# Mutating a minibinder against protocatechuate 3,4-dioxygenase

Target, protocatechuate 3,4-dioxygenase from Burkholderiales (possibly one domain): MSQPTPALPITSSQTIGPFPHEGWRWAFDAGNAARPVQITGRVFDGDGVPVSDAVLEAWVPGAEAGAAVPGLPGLYRTHTADDGTFGFALPHHGIANEPACYVVVFARGLLKHQFTAVYLADDPSAPLLKQVPAERRATLLAQPAAGGGHTWDLHLQGPAETVFFDFS

Starting binder, 64 residues: QNRVKIEDPERILKILMERLEMYAKAAQKIFKKLANGDGKLTEEEIELLISFVEFAIFFREQFR

Predicted structure:
Amino acid sequence: MSQPTPALPITSSQTIGPFPHEGWRWAFDAGNAARPVQITGRVFDGDGVPVSDAVLEAWVPGAEAGAAVPGLPGLYRTHTADDGTFGFALPHHGIANEPACYVVVFARGLLKHQFTAVYLADDPSAPLLKQVPAERRATLLAQPAAGGGHTWDLHLQGPAETVFFDFS
Amino acid sequence: QNRVKIEDPERILKILMERLEMYAKAAQKIFKKLANGDGKLTEEEIELLISFVEFAIFFREQFR
């Protein structure tokens, strides 16, 4: 019946691909109407090597859309696979000027959790994106993928380092 | 410096505080289950507790 979509880098026979968790994680496939925002990518260290032990949590702005974990609506946590890939299936929130989600990432080699945001398109009116130097904004922009999802790679350090934010 | 300071963090802080409250309520339900002697935590409950701990660490890192 439903199978993993072309937006995920897995074969039709796999149930874990970029979402290497048991159980209900398979509900994140691209065909899920409650979670139409599909983001996949890979985490790289400063040398361009995939990071297999990163943990990512996505925080979707606005009201809750269907719970990913009973008792904690809107929890979107994943970790990278052995090849550094990860994926999210998120609800669409519809709030103007907000990113598709905020992301907290942690991995060995980081001194602390890093905070960032993912946009599905360049939005010159978005307050947080406007603060980013123009040459670095692309690190926050997920790119459309064949099959309808988006890809977004996360670079922990190096010349392609993803923009991370500080509260102060 | 490669970090970008958030100029107006109020909206984002509201999201963080709402998430913290949800974690605390969910953790309270888990602790009640354990106090009642009601068996093992589900995988989802374990993931919630892990995320709660990670969020608390993140929060401390950002707001010391």

The site combines a strand-like edge at target Phe164 to Asp166 with a hydrophobic surface including Trp59, Val104, Phe115 and Phe167. The binder's N-terminal loop pairs with the edge, and its two helices cover the surface.

All structures and binding outcomes here are computed, not measured. Each trial mutates the parent sequence, the best binder so far, and is compared with it.

## Trial 1: Ile12 to Val, Met22 to Tyr

True or false: these mutations weaken predicted binding.

Result: True. In helix 1, Val12 keeps isoleucine's target partners, Tyr102, Phe115, Leu128 and Phe167, while Tyr22 gains packing against target Leu72 and Pro73. The pose shifts, however, and binder Val4 and Lys5 lose contact with target Gln131.

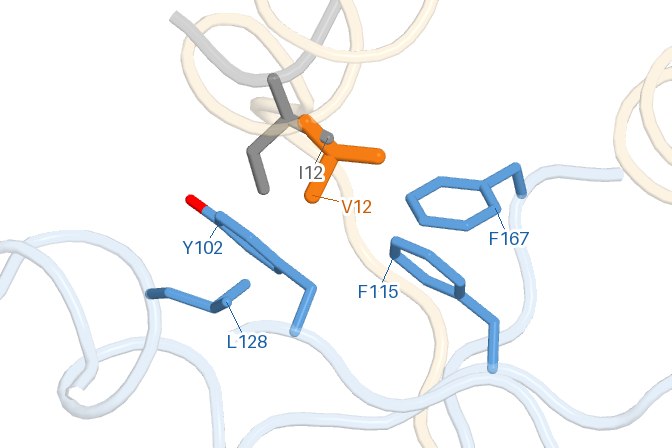
Ile12 to Val near Tyr102, Phe115, Leu128 and Phe167, with the old side chain gray, the new orange and target residues blue. Here and below, any dashes link polar atoms that lie close in one sampled model; the text follows the consensus of the predictions, so the two can differ.

## Trial 2: Ile12 to Val, Glu44 to Met

Is this variant worth pursuing?

Result: No, it is predicted to bind far worse. Glu44, in helix 2, rests against target Val69 in the parent, but the variant has no reliable pose to explain the loss. Both Val12 variants fare worse, hinting that the larger isoleucine fits better.

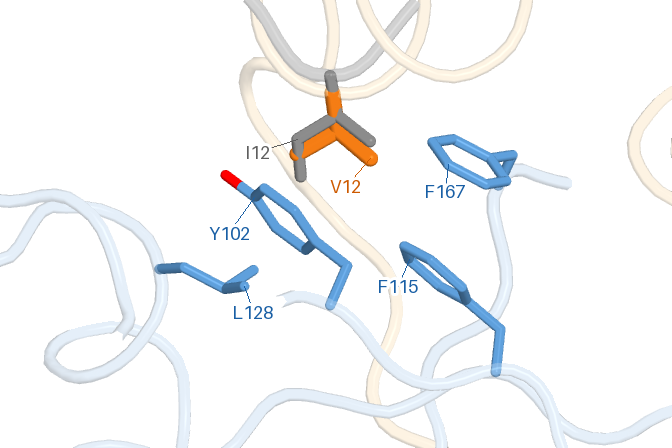
Ile12 to Val near target Tyr102, Phe115, Leu128 and Phe167.

## Trial 3: Glu43 to Asp, Phe58 to Leu

Rate this pair as positive, negative or null for predicted affinity.

Result: Strongly negative. In helix 2, position 43 makes no lasting contact either way. Phe58 nestles among target Trp59, Val104, His113 and Phe115, whereas Leu58 reaches only His113, probably leaving the pocket underfilled.

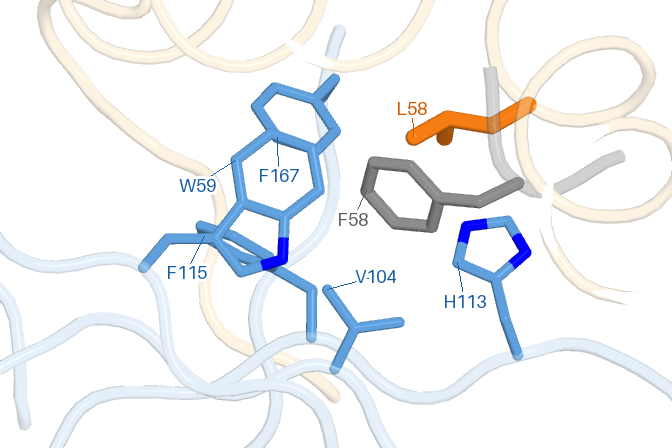
Phe58 to Leu near target Trp59, Val104, His113 and Phe115.

## Trial 4: Arg3 to Lys, Glu47 to Ala

Do these mutations undermine what the parent sequence does well?

Result: Yes, predicted binding weakens. Lys3 stays against the target's edge but lacks arginine's hydrogen bond to target Gln114. Ala47, in helix 2, gains contact with target Trp26, yet the pose moves and binder Phe58 leaves target Trp59.

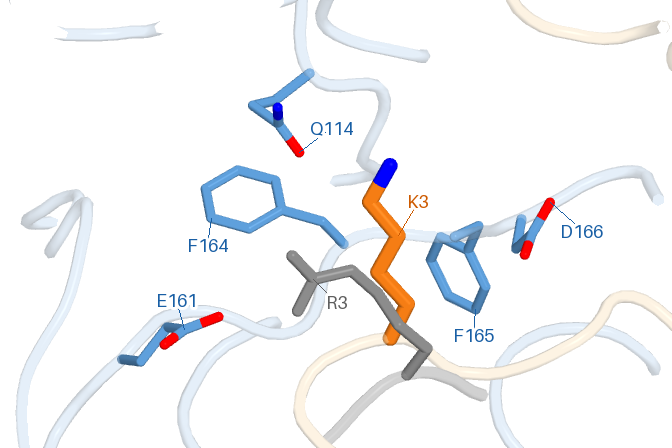
Arg3 to Lys near target Gln114, Phe164 and Asp166.

## Trial 5: Leu48 to Phe, Phe58 to Tyr, Glu61 to Leu

Do these mutations render the binder less effective?

Result: Yes, much less, by prediction, and no dependable pose emerges. In the parent's helix 2, Leu48 touches target Leu72 and Glu61 hydrogen-bonds to target His113. Leucine cannot make those side-chain bonds, and Tyr58's hydroxyl may suit the hydrophobic pocket poorly.

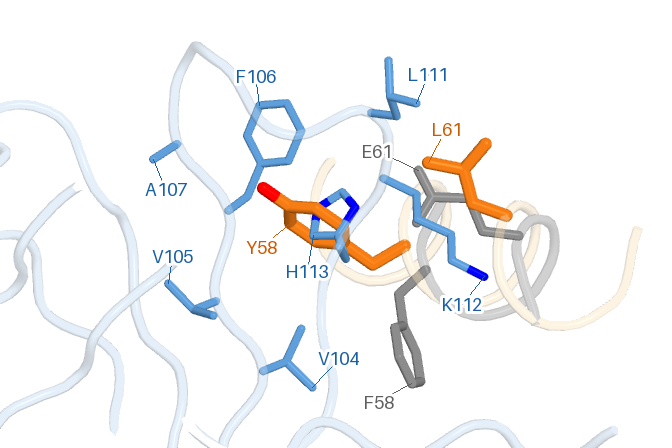
Phe58 to Tyr and Glu61 to Leu, laid onto the parent's pose, near target Val104, Lys112 and His113.

## Trial 6: Asn2 to Tyr, Glu47 to Arg, Ser51 to Ile

How is predicted binding affected?

Result: Negatively. Tyr2 trades a backbone hydrogen bond with target Arg136 for one with Glu161. Arg47 meets target Trp26, and Ile51 in helix 2 meets target Leu72, Leu75 and Arg77. But the pose shifts, and binder positions 23 and 51 lose hydrogen bonds to target Glu57, which may outweigh the added packing.

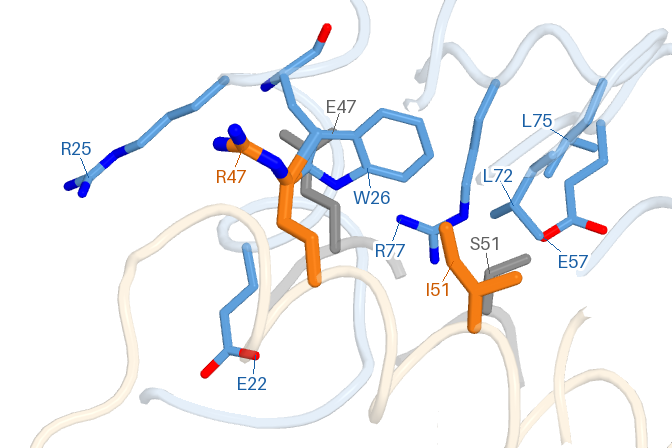
Ser51 to Ile and Glu47 to Arg near target Trp26, Glu57, Leu72, Leu75 and Arg77.

## Trial 7: Arg11 to Gln, Arg19 to Met, Gln28 to Ser

True or false: these helix 1 mutations weaken predicted binding.

Result: False, it strengthens, and all three are carried forward. Gln11 replaces a salt bridge to target Glu98 with hydrogen bonds to that residue and the backbone of target Asn97 and Leu128. Met19 settles against target Trp59 and Leu75, plausibly suiting that greasy surface better than arginine, which only grazes it. Position 28 stays clear of the target.

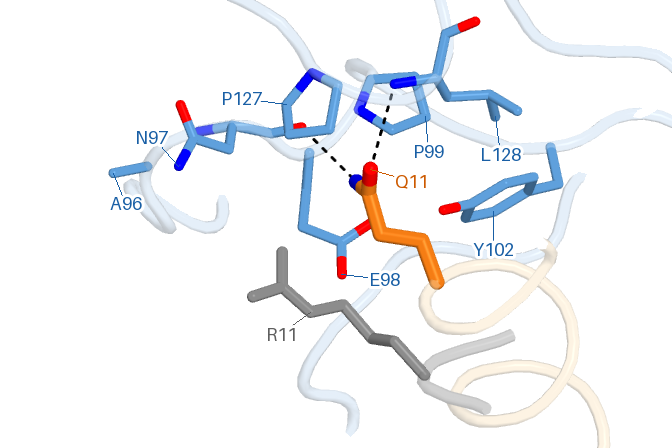
Arg11 to Gln near target Asn97, Glu98 and Leu128.

## Trial 8: Glu47 to Met, Phe58 to Ala, Glu61 to Asp

Is this variant worth pursuing?

Result: No, modelled binding is far worse. Met47 finds target Trp24, Trp26 and Ala27, but Ala58 retains only target His113 from the pocket, and the shorter Asp61 loses its hydrogen bonds. Peripheral packing apparently cannot compensate.

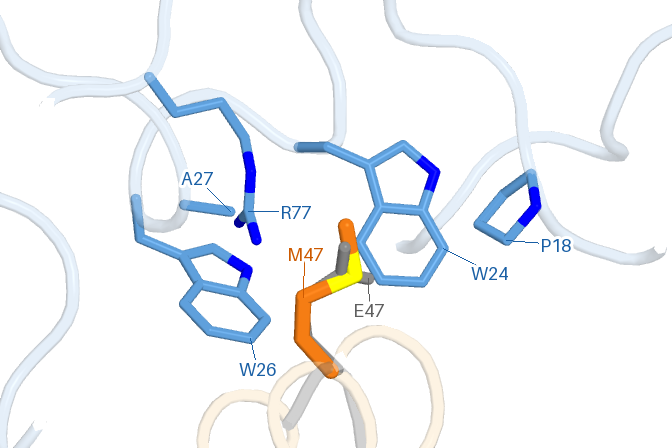
Glu47 to Met, with the old binder laid onto the new pose, near target Trp24, Trp26 and Ala27.

## Trial 9: Ile6 to His, Leu48 to Lys, Phe58 to Met

Rate this set as positive, negative or null for predicted affinity.

Result: Strongly negative, with no trustworthy pose. The parent's Ile6 lies against target Leu128, Gln131 and Phe165, and Leu48 against target Pro70 and Leu72. Polar replacements may suit these largely nonpolar spots badly, and Met58 lacks an aromatic ring.

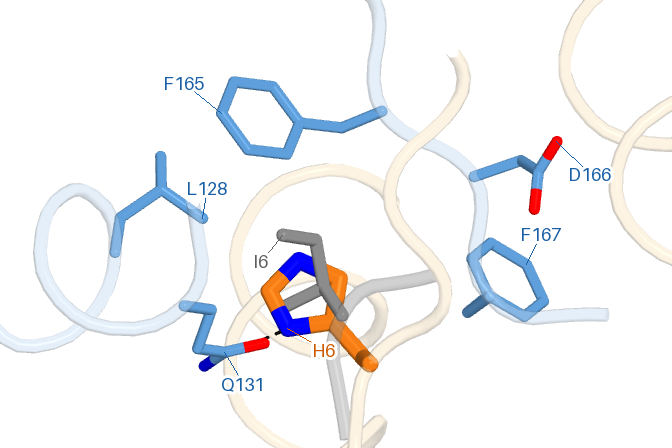
Ile6 to His near target Leu128, Gln131 and Phe165.

## Trial 10: Arg3 to Glu, Glu44 to Gln

Do these mutations undermine what the parent sequence does well?

Result: No, they are predicted to build on it, and both are kept. Arg3 sits near the like-charged target Lys112. Glu3 turns that likely repulsion into a salt bridge and hydrogen-bonds to target Gln114, though it lies near the acidic target Asp166. Gln44 makes firmer contact with target Pro70.

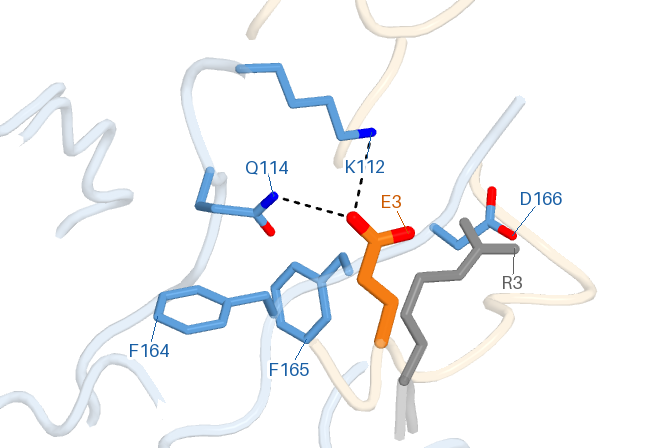
Arg3 to Glu near target Lys112, Gln114 and Asp166.

## Trial 11: Pro9 to Lys, Val53 to Ala, Glu61 to Gly

Do these mutations render the binder less effective?

Result: No, predicted binding is about equal, so the parent sequence stays. Gly61 gives up hydrogen bonds to target His113, while Lys9, in the loop, gains bonds to the backbone of target Phe167 and Ser168. These may cancel. Position 53 has no stable target contact.

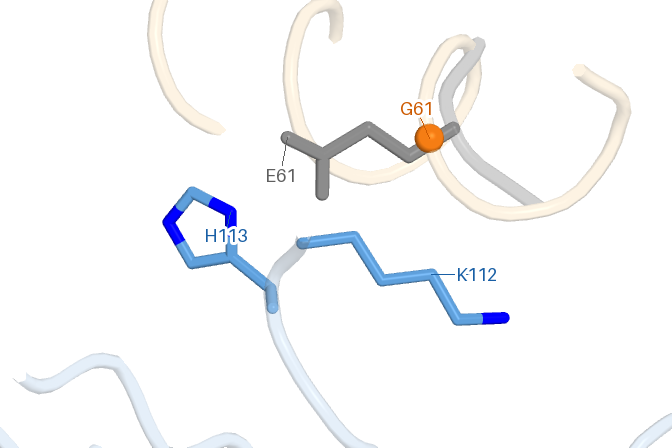
Glu61 to Gly near target Lys112 and His113.

## Trial 12: Lys5 to His, Leu48 to Ile

How is predicted binding affected?

Result: Positively, and both join the parent sequence. In the loop, position 5 moves its hydrogen bond from the backbone of target Ser168 to that of Asp166. Ile48 sits against target Leu72, which leucine now only brushes, so its branched shape may fit better.

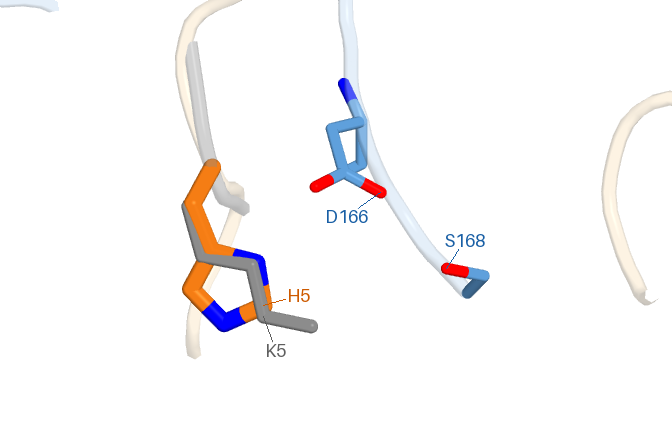
Lys5 to His near target Asp166 and Ser168.

## Trial 13: Glu47 to Gln, Phe55 to Val, Phe63 to Val

True or false: these helix 2 mutations weaken predicted binding.

Result: True. Gln47 gains hydrogen bonds to the backbone of target Arg25 and Ala27, and Val55 still touches target Trp59. But Val63 loses contact with target Phe167 and Ser168, and binder Phe58 leaves target Val104. The smaller side chains probably loosen the hydrophobic interface.

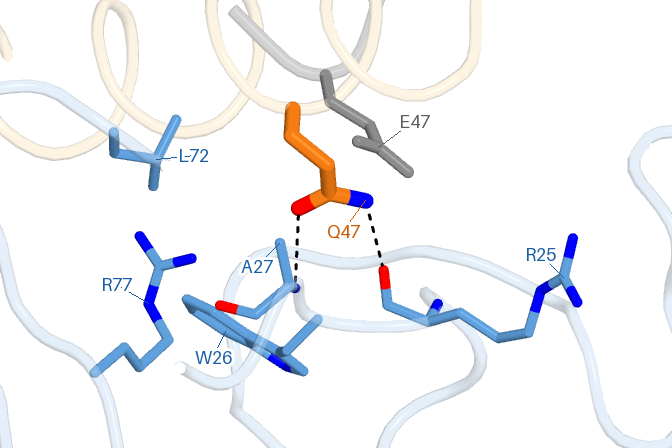
Glu47 to Gln near target Arg25, Trp26 and Ala27.

## Trial 14: Asn2 to Arg, His5 to Lys

Is this variant worth pursuing?

Result: Not for binding, which is predicted to stay about level. Arg2 keeps the backbone bonds to target Arg136 and Glu161 and adds a bond to Gly158, but brings positive charge near Arg136. Lys5 returns to target Ser168. Neither mutation is kept.

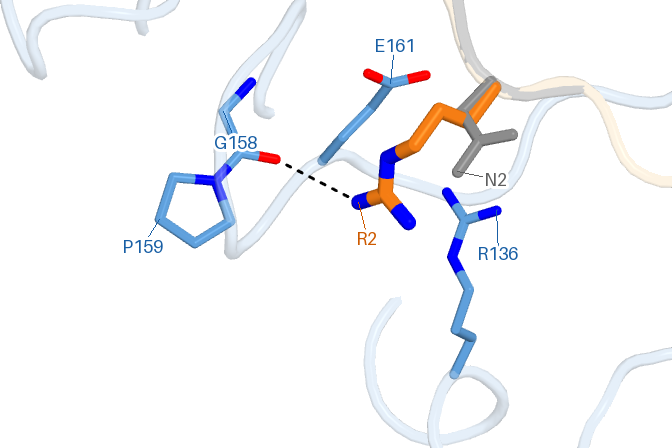
Asn2 to Arg near target Arg136, Gly158 and Glu161.

## Trial 15: Asp8 to Ser, Ile48 to Leu, Phe58 to Thr

Rate this set as positive, negative or null for predicted affinity.

Result: Strongly negative. Ser8 preserves the loop's backbone bond to target Gln131, while Leu48 slackens against target Leu72. Thr58 hydrogen-bonds to target His113 but abandons Trp59, Val104 and Phe115, probably the larger cost.

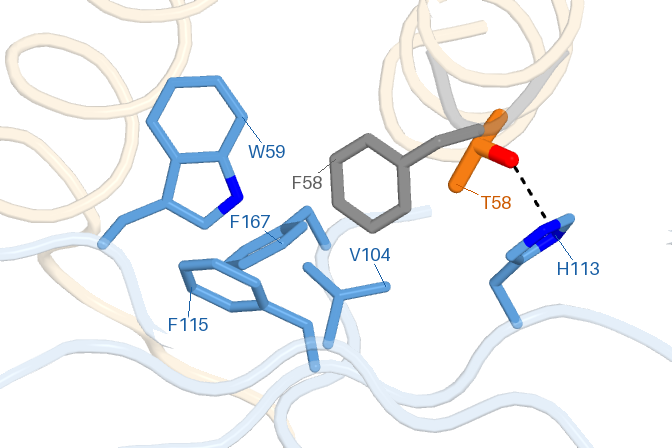
Phe58 to Thr near target Trp59, Val104, His113 and Phe115.

## Trial 16: Val4 to Ala, Ile57 to Val

Do these mutations undermine what the parent sequence does well?

Result: Yes, modelled binding drops. Ala4 keeps the backbone pairing with target Phe164 and Asp166 but loses packing against Pro133 and Val163, suggesting that the side chain matters too. Position 57, in helix 2, only skims target His113 either way.

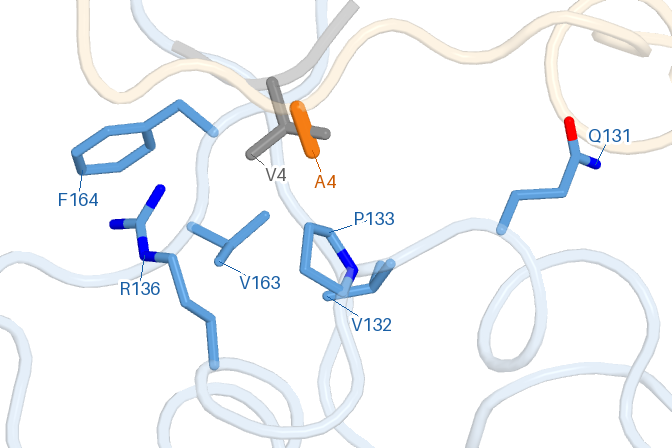
Val4 to Ala near target Pro133, Val163 and Phe164.

## Trial 17: Ile15 to Arg, Phe58 to Asp

Do these mutations render the binder less effective?

Result: Yes, far less, by prediction. Arg15, in helix 1, exchanges packing against target Trp59 and Tyr102 for a salt bridge with Glu98. Asp58 hydrogen-bonds to target His113 but loses Val104 and Phe115, and brings negative charge near target Glu57. Charges seem poor substitutes for this hydrophobic packing.

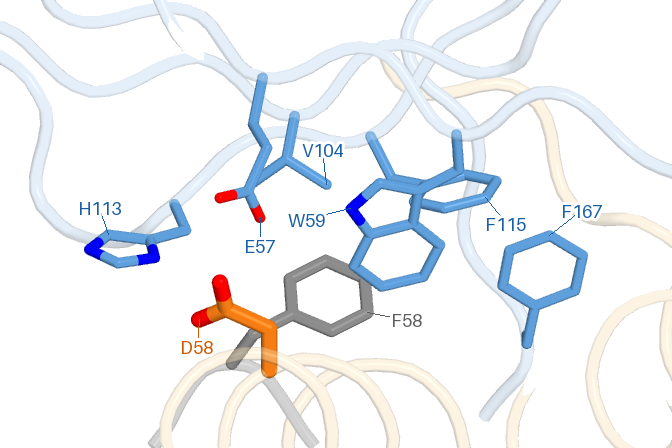
Phe58 to Asp near target Glu57, Trp59, Val104, His113 and Phe115.

## What this target wants from a binder

The best design combines the mutations of trials 7, 10 and 12. It has a confidently modelled interface and is predicted to bind far better than the starting binder.

Final binder: QNEVHIEDPEQILKILMEMLEMYAKAASKIFKKLANGDGKLTEQEIEILISFVEFAIFFREQFR

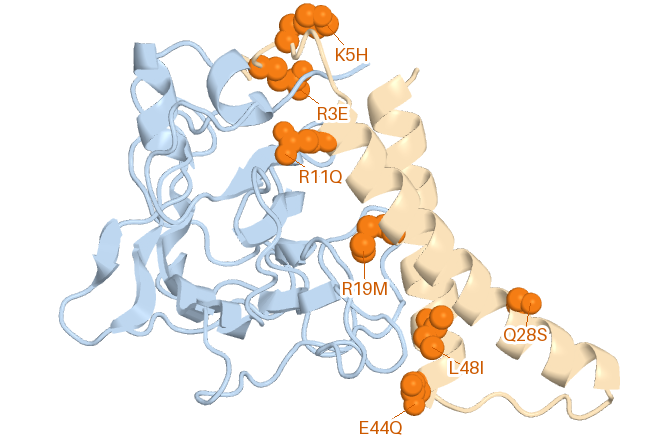
The final complex, with the target pale blue, the binder pale orange and side chains that differ from the start as orange spheres.

The predictions favor phenylalanine at binder position 58, among target Trp59, Val104, His113 and Phe115. Every variant replacing it fares far worse, although each carries other mutations too. Around it, they favor substantial hydrophobic side chains on the binder: Ile12, Ile15, Met19, Ile48, Phe55 and Phe63.

Along the target's edge, they favor backbone pairing supported by nonpolar Val4 and Ile6 on the binder, with an acidic position 3 facing target Lys112. Binder Gln11 supplies hydrogen bonds to the target's backbone.

The predictions argue against shrinking the hydrophobic anchors or making them polar or charged. New contacts at the rim, such as those from binder position 47, do not rescue variants that lose interactions elsewhere.